User: The target is a bacterial glycolipid-binding domain-containing protein.

Target sequence: MVDSIIWRKLEHSGHEVANLTPKEKSWELSGTAIFSYDGSPCRIDYSVICDSSWSTKLVNVHGTIGAKKVAIDLEVDADKRWFLNGTALPLLSGCVDIDLGFSPSTNLLPIRRLALGIGQESEVNAAWLHFPSFELKVLPQTYRRDAEREYRYESAGGSFVSTLKVNDAGFVTDYPGLWQAESEKSIL

Starting minibinder: SLSPAARLFQGLFEGLLEELREALDEGDDVAFDQVQSAIRSLAASAMVAAEAFDEEARESGSEEARQSGEDITRVAREAFRQAAQLRQERAAQ

Predicted complex (target, then binder):
């Protein structure tokens, strides 16, 4: 089954499509974001390969921010060591999830991996691809499941707090002030 | 030496990296971007294969499967490093 979603970006003019596709012993989360940032047109294409436990194994991000080209290849080994364009980033050691700063799609990853029951919460450290700098940092996060389709999300030690709504696939459908889903589909 | 599956991926990556170098040398930006897309697609296939070997190793304890997954991952990592180097060379032109 392939799950698909389209978001409208609320802060800037833009839209994003994402697909979650099963692979043998893996999952692929892929998408395209097209939006305006600081007056410039942007197109970012991405793919995230996860293992059967929803751990990130490969991240490709490429596209343009105005005239600037972006190309990022992240690979994660069995020991949770992260390699950016083939070079180790020891700072990210032990992170399990990629968080793409320009997209709501990657929140699906910890939601599926943590498999929280209602009333449960968990702290995680994401490998955060910041937008618009495209620098990689560790982002401390907390997810708490408040209802079947609702999570309280905190990052940066509580500096950012939001209540996320999700669909059955785990895609965020309402990210208050930032993204809102406009279309969802499941294809066999 | 590399496992058989990793050696196959290594040969495919080497061919694409040669095409990437050729596109760079000719100043053909369209071809360069197309070959980069092919490298990303091959890397996705490689990582899916590596995860299948890693799963087999966890289920059976096979050292051969474990080594295959590790070797494929390292081949893909080296390909990303070389592609990044060629992108840096293009930006410097």
């Amino acid at each position: 089954m392939v799950d698909s979603i389209i978001w409208r970006k609320l802060e800037h003019s833009g839209h994003e499509v994402a697909n979650l596709t099963p692979k043998e012993k893996s999952w692929e989360l892929s998408g395209t974001a097209i939006f305006s940032y600081d007056g410039s047109p942007c197109r970012i294409d991405y793919s995230v390969i996860c293992d059967s436990s929803w751990s990130t194994k490969l991240v490709n991000v490429h596209g343009t921010i105005g005239a600037k080209k972006v190309a990022i290849d992240l690979e994660v080994d069995a020991d949770k060591r992260w390699f950016l364009n083939g070079t180790a980033l020891p700072l990210l050691s032990g992170c399990v999830d990629i968080d793409l700063g320009f997209s709501p799609s990657t929140n699906l990853l910890p939601i599926r991996r943590l498999a929280l029951g209602i009333g449960q919460e968990s702290e995680v450290n994401a490998a955060w691809l910041h937008f618009p700098s495209f620098e990689l940092k560790v982002l401390p996060q907390t997810y708490r499941r408040d209802a079947e389709r609702e999570y309280r999300y905190e990052s940066a030690g509580g500096s950012f707090v939001s209540t996320l709504k999700v669909n059955d696939a785990g895609f965020v459908t309402d990210y208050p002030g930032l993204w809102q889903a406009e279309s969802e589909k499941s294809i066999l | 030496s590399l496992s058989p599956a990793a050696r196959l991926f290594q040969g495919l990556f080497e061919g694409l990296l040669e095409e990437l170098r050729e596109a760079l040398d000719e100043g053909d930006d369209v071809a360069f971007d197309q070959v980069q897309s092919a490298i990303r697609s091959l890397a996705a296939s490689a990582m899916v294969a590596a995860e299948a070997f890693d799963e087999e190793a966890r289920e059976s304890g096979s050292e051969e499967a474990r080594q295959s997954g590790e070797d494929i991952t390292r081949v893909a990592r080296e390909a990303f490093r070389q592609a990044a180097q060629l992108r840096q060379e293009r930006a410097a032109q």

All structures and binding outcomes here are computed predictions, not measurements. What does R77N do to the binder in the first trial?

Expert: R77N is predicted to bind far worse. On helix 3, R77 forms a salt bridge with target E75 and lies against target F83 and G86. Short, neutral asparagine probably cannot replace those interactions, and the variant has no reliable placement.

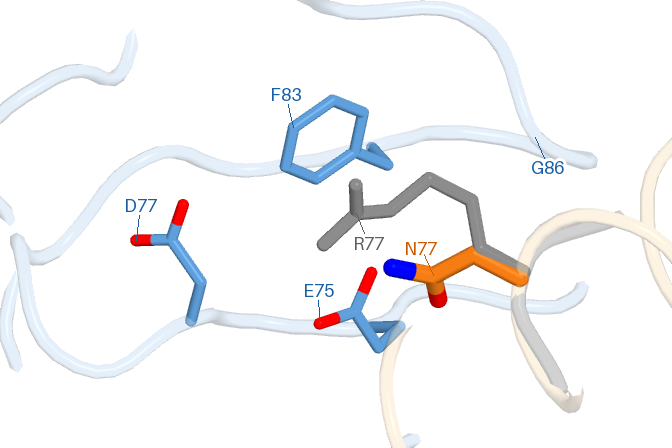
R77N overlaid on the starting pose, with the old side chain gray, the new one orange, and target E75, F83 and G86 blue. In every panel, a dashed line is a polar contact in that particular model; the text follows the consensus of the predictions, so the two can differ.

User: What about A44I, on helix 2?

Expert: A44I ranks higher and becomes the current lead. Alanine only grazes target I49 and L58, whereas isoleucine rests against I49. The larger side chain likely covers this hydrophobic strand surface better.

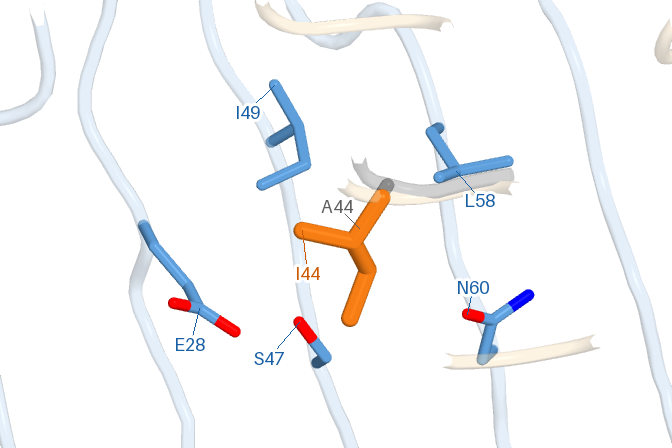
A44I beside target I49 and L58.

User: How does R77H fare on that lead?

Expert: R77H ranks far lower, and its binding mode is uncertain. Histidine is shorter than arginine and mostly uncharged, so it probably cannot sustain the salt bridge to target E75.

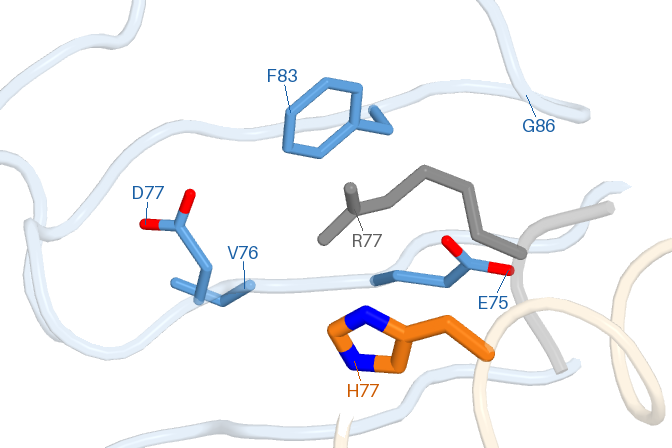
R77H with target E75, F83 and G86.

User: And M47D?

Expert: Predicted binding is much worse with M47D. The helix 2 methionine lies against target K57 and L58. No dependable pose emerges for aspartate, but burying a charge beside that leucine is plausibly costly.

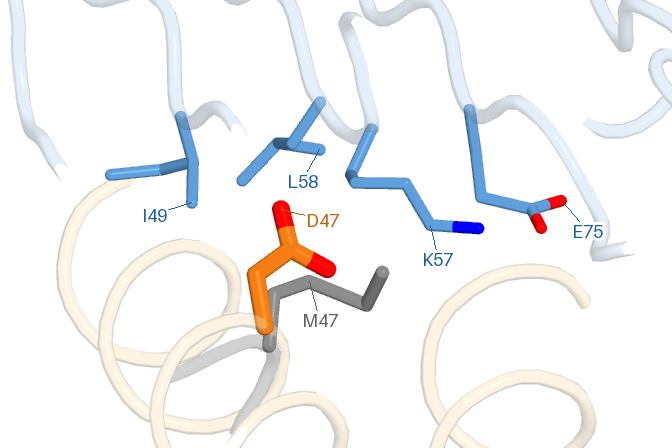
M47D overlaid on the lead's pose, near target K57 and L58.

User: What happens with F80K?

Expert: F80K ranks far below the current lead. On helix 3, F80 touches target L58, D73 and N85. Lysine keeps the latter two and forms a salt bridge with D73, but loses L58. Elsewhere, binder R81 gains hydrogen bonds to the target's N85 and G86 loop, while helix 2 loses contacts with target K23 and K57. The new polar interactions apparently do not repay the lost packing.

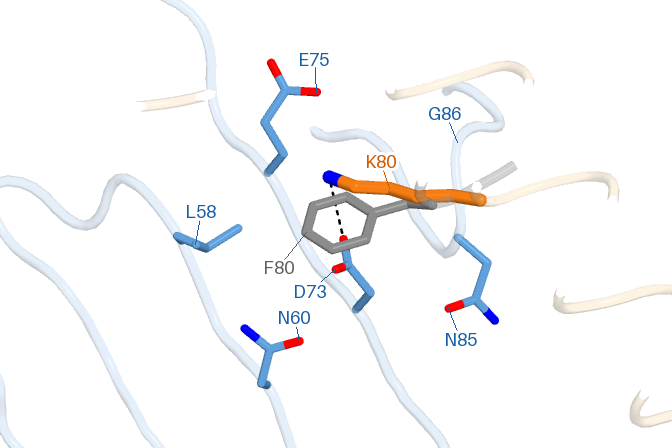
F80K among target L58, D73 and N85.

User: What does I44E do?

Expert: I44E is predicted to bind far worse, with no convincing docked arrangement. It trades the hydrophobic contact with target I49 for a carboxylate, which probably resists shedding water there.

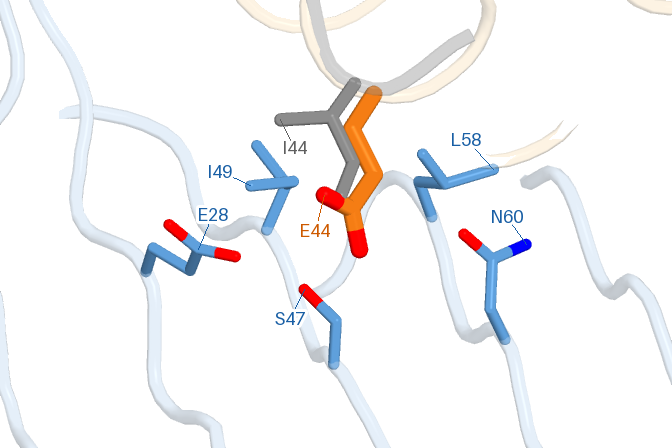
I44E overlaid on the lead's pose, beside target I49 and L58.

User: How about F80Y?

Expert: F80Y ranks much lower. It adds only a hydroxyl to the ring that meets target L58, D73 and N85. That group may fit poorly there, though without a trustworthy pose the cause remains unclear.

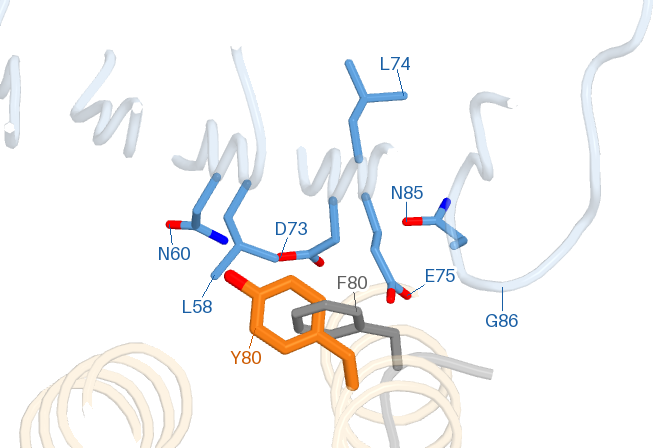
F80Y with target L58, D73 and N85.

User: What comes of A43T/R77D/R81K/R87A?

Expert: Together they rank far lower, and the binder's placement is unresolved. In the lead, A43 and R81 make only glancing contact, while R87 touches target A71, pairs with D73 and hydrogen-bonds to N85. Removing that arginine and putting an acid near target E75 through R77D could both hurt, but no mutation is isolated.

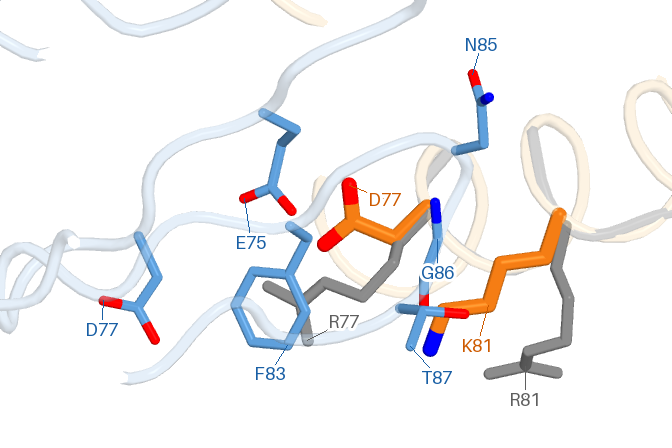
R77D and R81K overlaid on the lead's pose, near target E75, F83, N85 and G86.

User: And A52K?

Expert: A52K ranks about the same and is not kept. This helix 2 position retains its contact with target K25 and adds a salt bridge to target E24. An exposed ion pair may gain little over interacting with water.

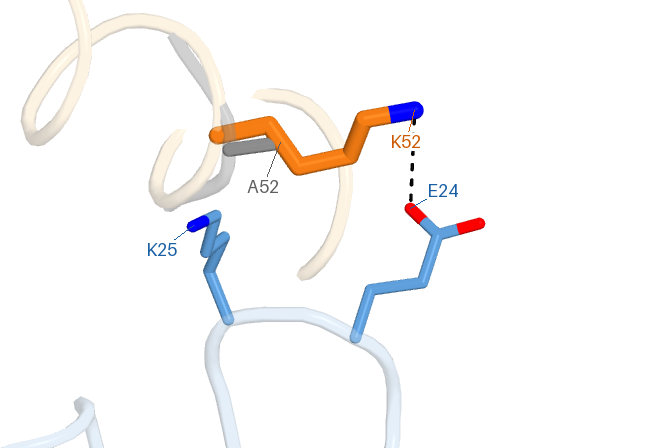
A52K beside target E24 and K25.

User: What is the effect of R40T?

Expert: With R40T, predicted binding is far worse. From helix 2, R40 lies against target N60 and H62 and hydrogen-bonds to the histidine. This lead may depend on that reach, although the variant gives no reliable pose to inspect.

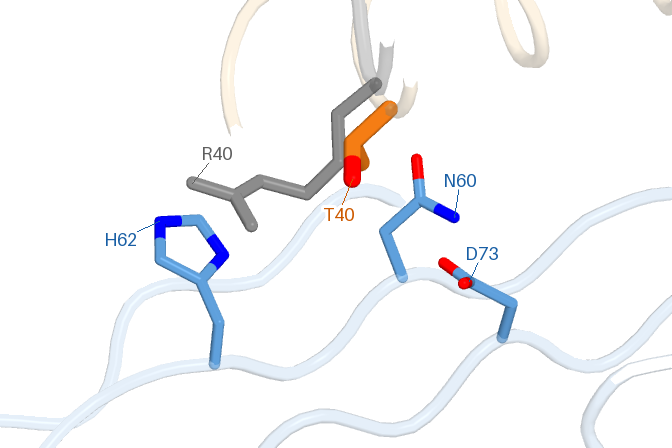
R40T overlaid on the lead's pose, near target N60 and H62.

User: How does Q36S/E51I/T73I/A76I compare?

Expert: This combination is predicted to bind better, and all four mutations join A44I in the current lead. Binder E51, on helix 2, has a salt bridge with target K57 but sits near the like charge of target D51. Isoleucine removes both interactions and nestles against target K25, S26, D51 and K57.

Binder S36 loses a faint contact with target A71. On helix 3, I73 touches target E75 less than threonine does, and I76 now brushes target L58 and E75. Binder I44 also gains contact with target L58, and binder R77 and F80 settle against E75, while binder A52 leaves target K25. Reduced repulsion and closer packing may explain the gain, but no single mutation can take the credit.

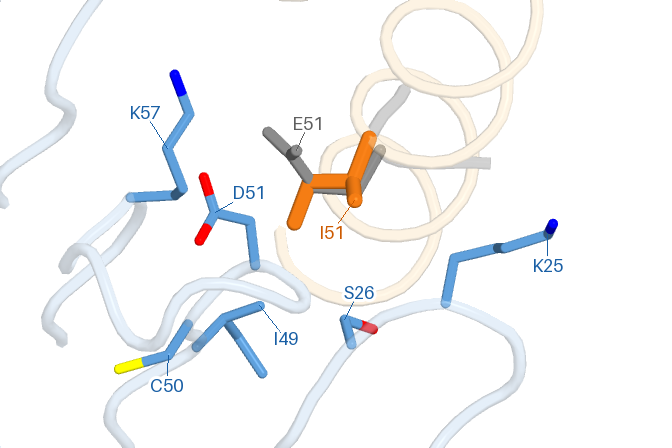
E51I among target K25, S26, D51 and K57.

User: What about R40L/V48T/R81N/R87L?

Expert: That set ranks far lower and yields no well-defined complex. The leucines cannot reproduce R40's hydrogen bond to target H62 or R87's salt bridge to target D73. V48T adds polarity against target K23, and R81N alters a marginal loop contact. Their separate costs are unknown.

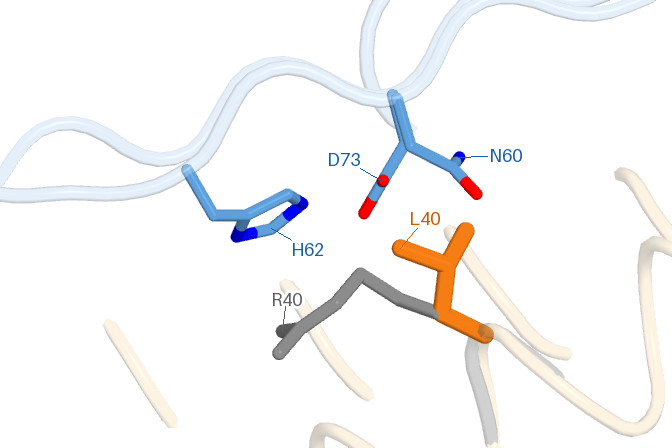
R40L overlaid on the lead's pose, beside target N60, H62 and D73.

User: And R40T/V48N/E59Y/F80N?

Expert: The ranking is essentially unchanged, so the current lead stays. Binder T40 keeps target N60 but loses H62, and binder N80 keeps target D73 and N85 but loses L58 and E75. V48N exchanges contact with target K23 for a hydrogen bond to target S26, while E59Y gives up a salt bridge with target K25. R40T alone is very damaging in the earlier lead, so context evidently matters, but the contacts do not explain this tolerance.

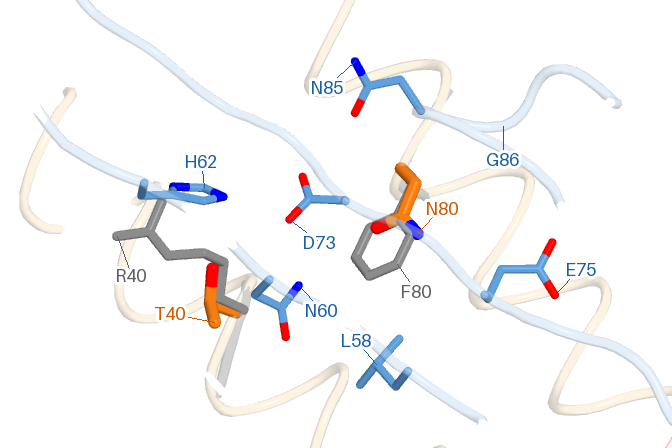
F80N and R40T with target L58, N60, H62, D73 and N85.

User: Where does R40S/I51Q/I76W/F80N land?

Expert: It ranks far lower, without a credible pose. The mutations shorten the side chains facing target H62 and L58, make binder position 51 polar and add bulk at 76. Lost packing or crowding could be responsible. F80N also appears in the preceding neutral trial, so it cannot simply take the blame.

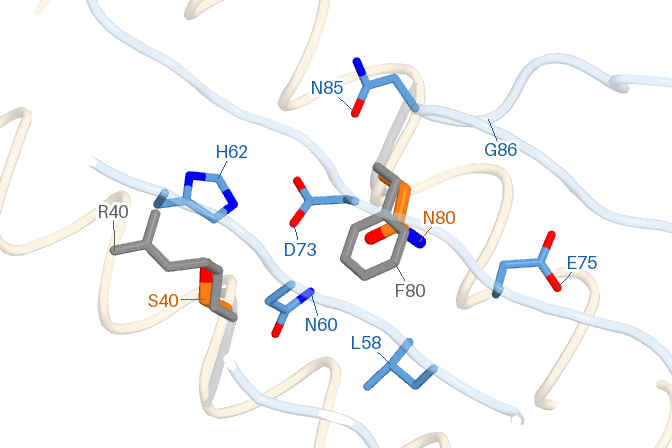
F80N and R40S overlaid on the lead's pose, near target L58, N60, H62 and D73.

User: What does E59K do?

Expert: E59K is predicted to bind about equally well and is not carried forward. Its salt bridge with target K25 gives way to neighboring positive charges, suggesting that this helix 2 pairing contributes little.

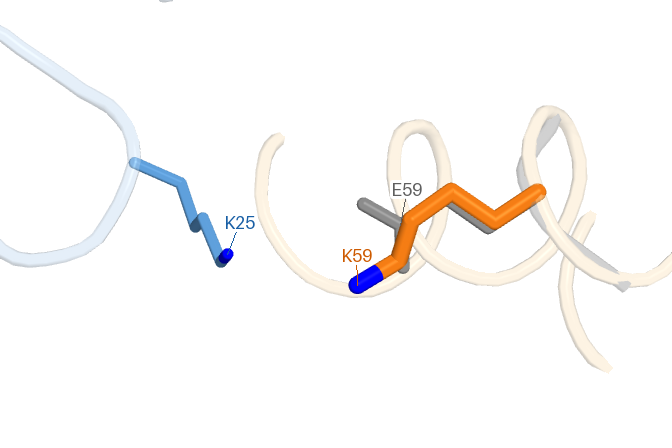
E59K beside target K25.

User: How about R40Q/I51Y/F80R/R90Q?

Expert: This variant is predicted to bind much worse. Binder R80 forms salt bridges with target D73 and E75 and a hydrogen bond to the target's L74 backbone, but leaves N85. Binder Q40 loses target H62, Y51 retains only target D51, and Q90 removes a like charge near target K69. Binder I44, V48 and E59 also lose contacts. The added charge pairs seemingly fail to offset these scattered losses, though the mutations cannot be separated.

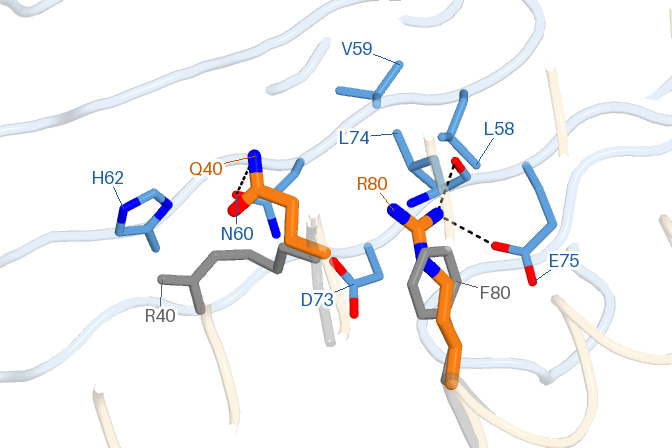
F80R and R40Q among target N60, H62, D73, L74 and E75.

User: Which design ranks highest overall?

Expert: The one carrying Q36S/A44I/E51I/T73I/A76I, which is predicted to bind far better than the start and has a confidently modelled interface.

Final sequence: SLSPAARLFQGLFEGLLEELREALDEGDDVAFDQVSSAIRSLAISAMVAAIAFDEEARESGSEEARQSGEDIIRVIREAFRQAAQLRQERAAQ

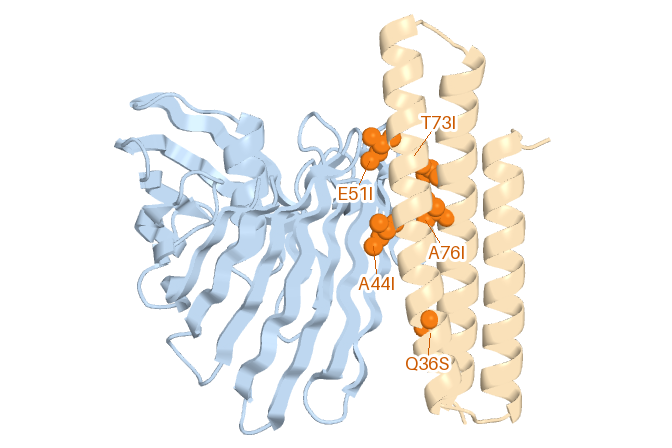
The final complex, with the target pale blue, the binder pale orange and side chains that differ from the start as orange spheres.

User: What does this target want from a binder?

Expert: The predictions favor two helices laid across the target's strands, with hydrophobic binder residues I44, M47 and F80 covering target I49 and L58. They also favor isoleucine at binder position 51, beside target D51 and K57, although that evidence comes from a combined change.

Around this patch, the preferred design uses arginines: R77 for target E75, R40 for target N60 and H62, and R87 for target D73. Support is strongest for R77. R87 is never changed alone, and R40 and F80 are replaceable in one combination.

The predictions argue against acids at binder positions 44 and 47, shorter residues at 77, and lysine or tyrosine at 80. Extra salt bridges appear to be poor substitutes for central packing, and those near target E24 and K25 make little predicted difference.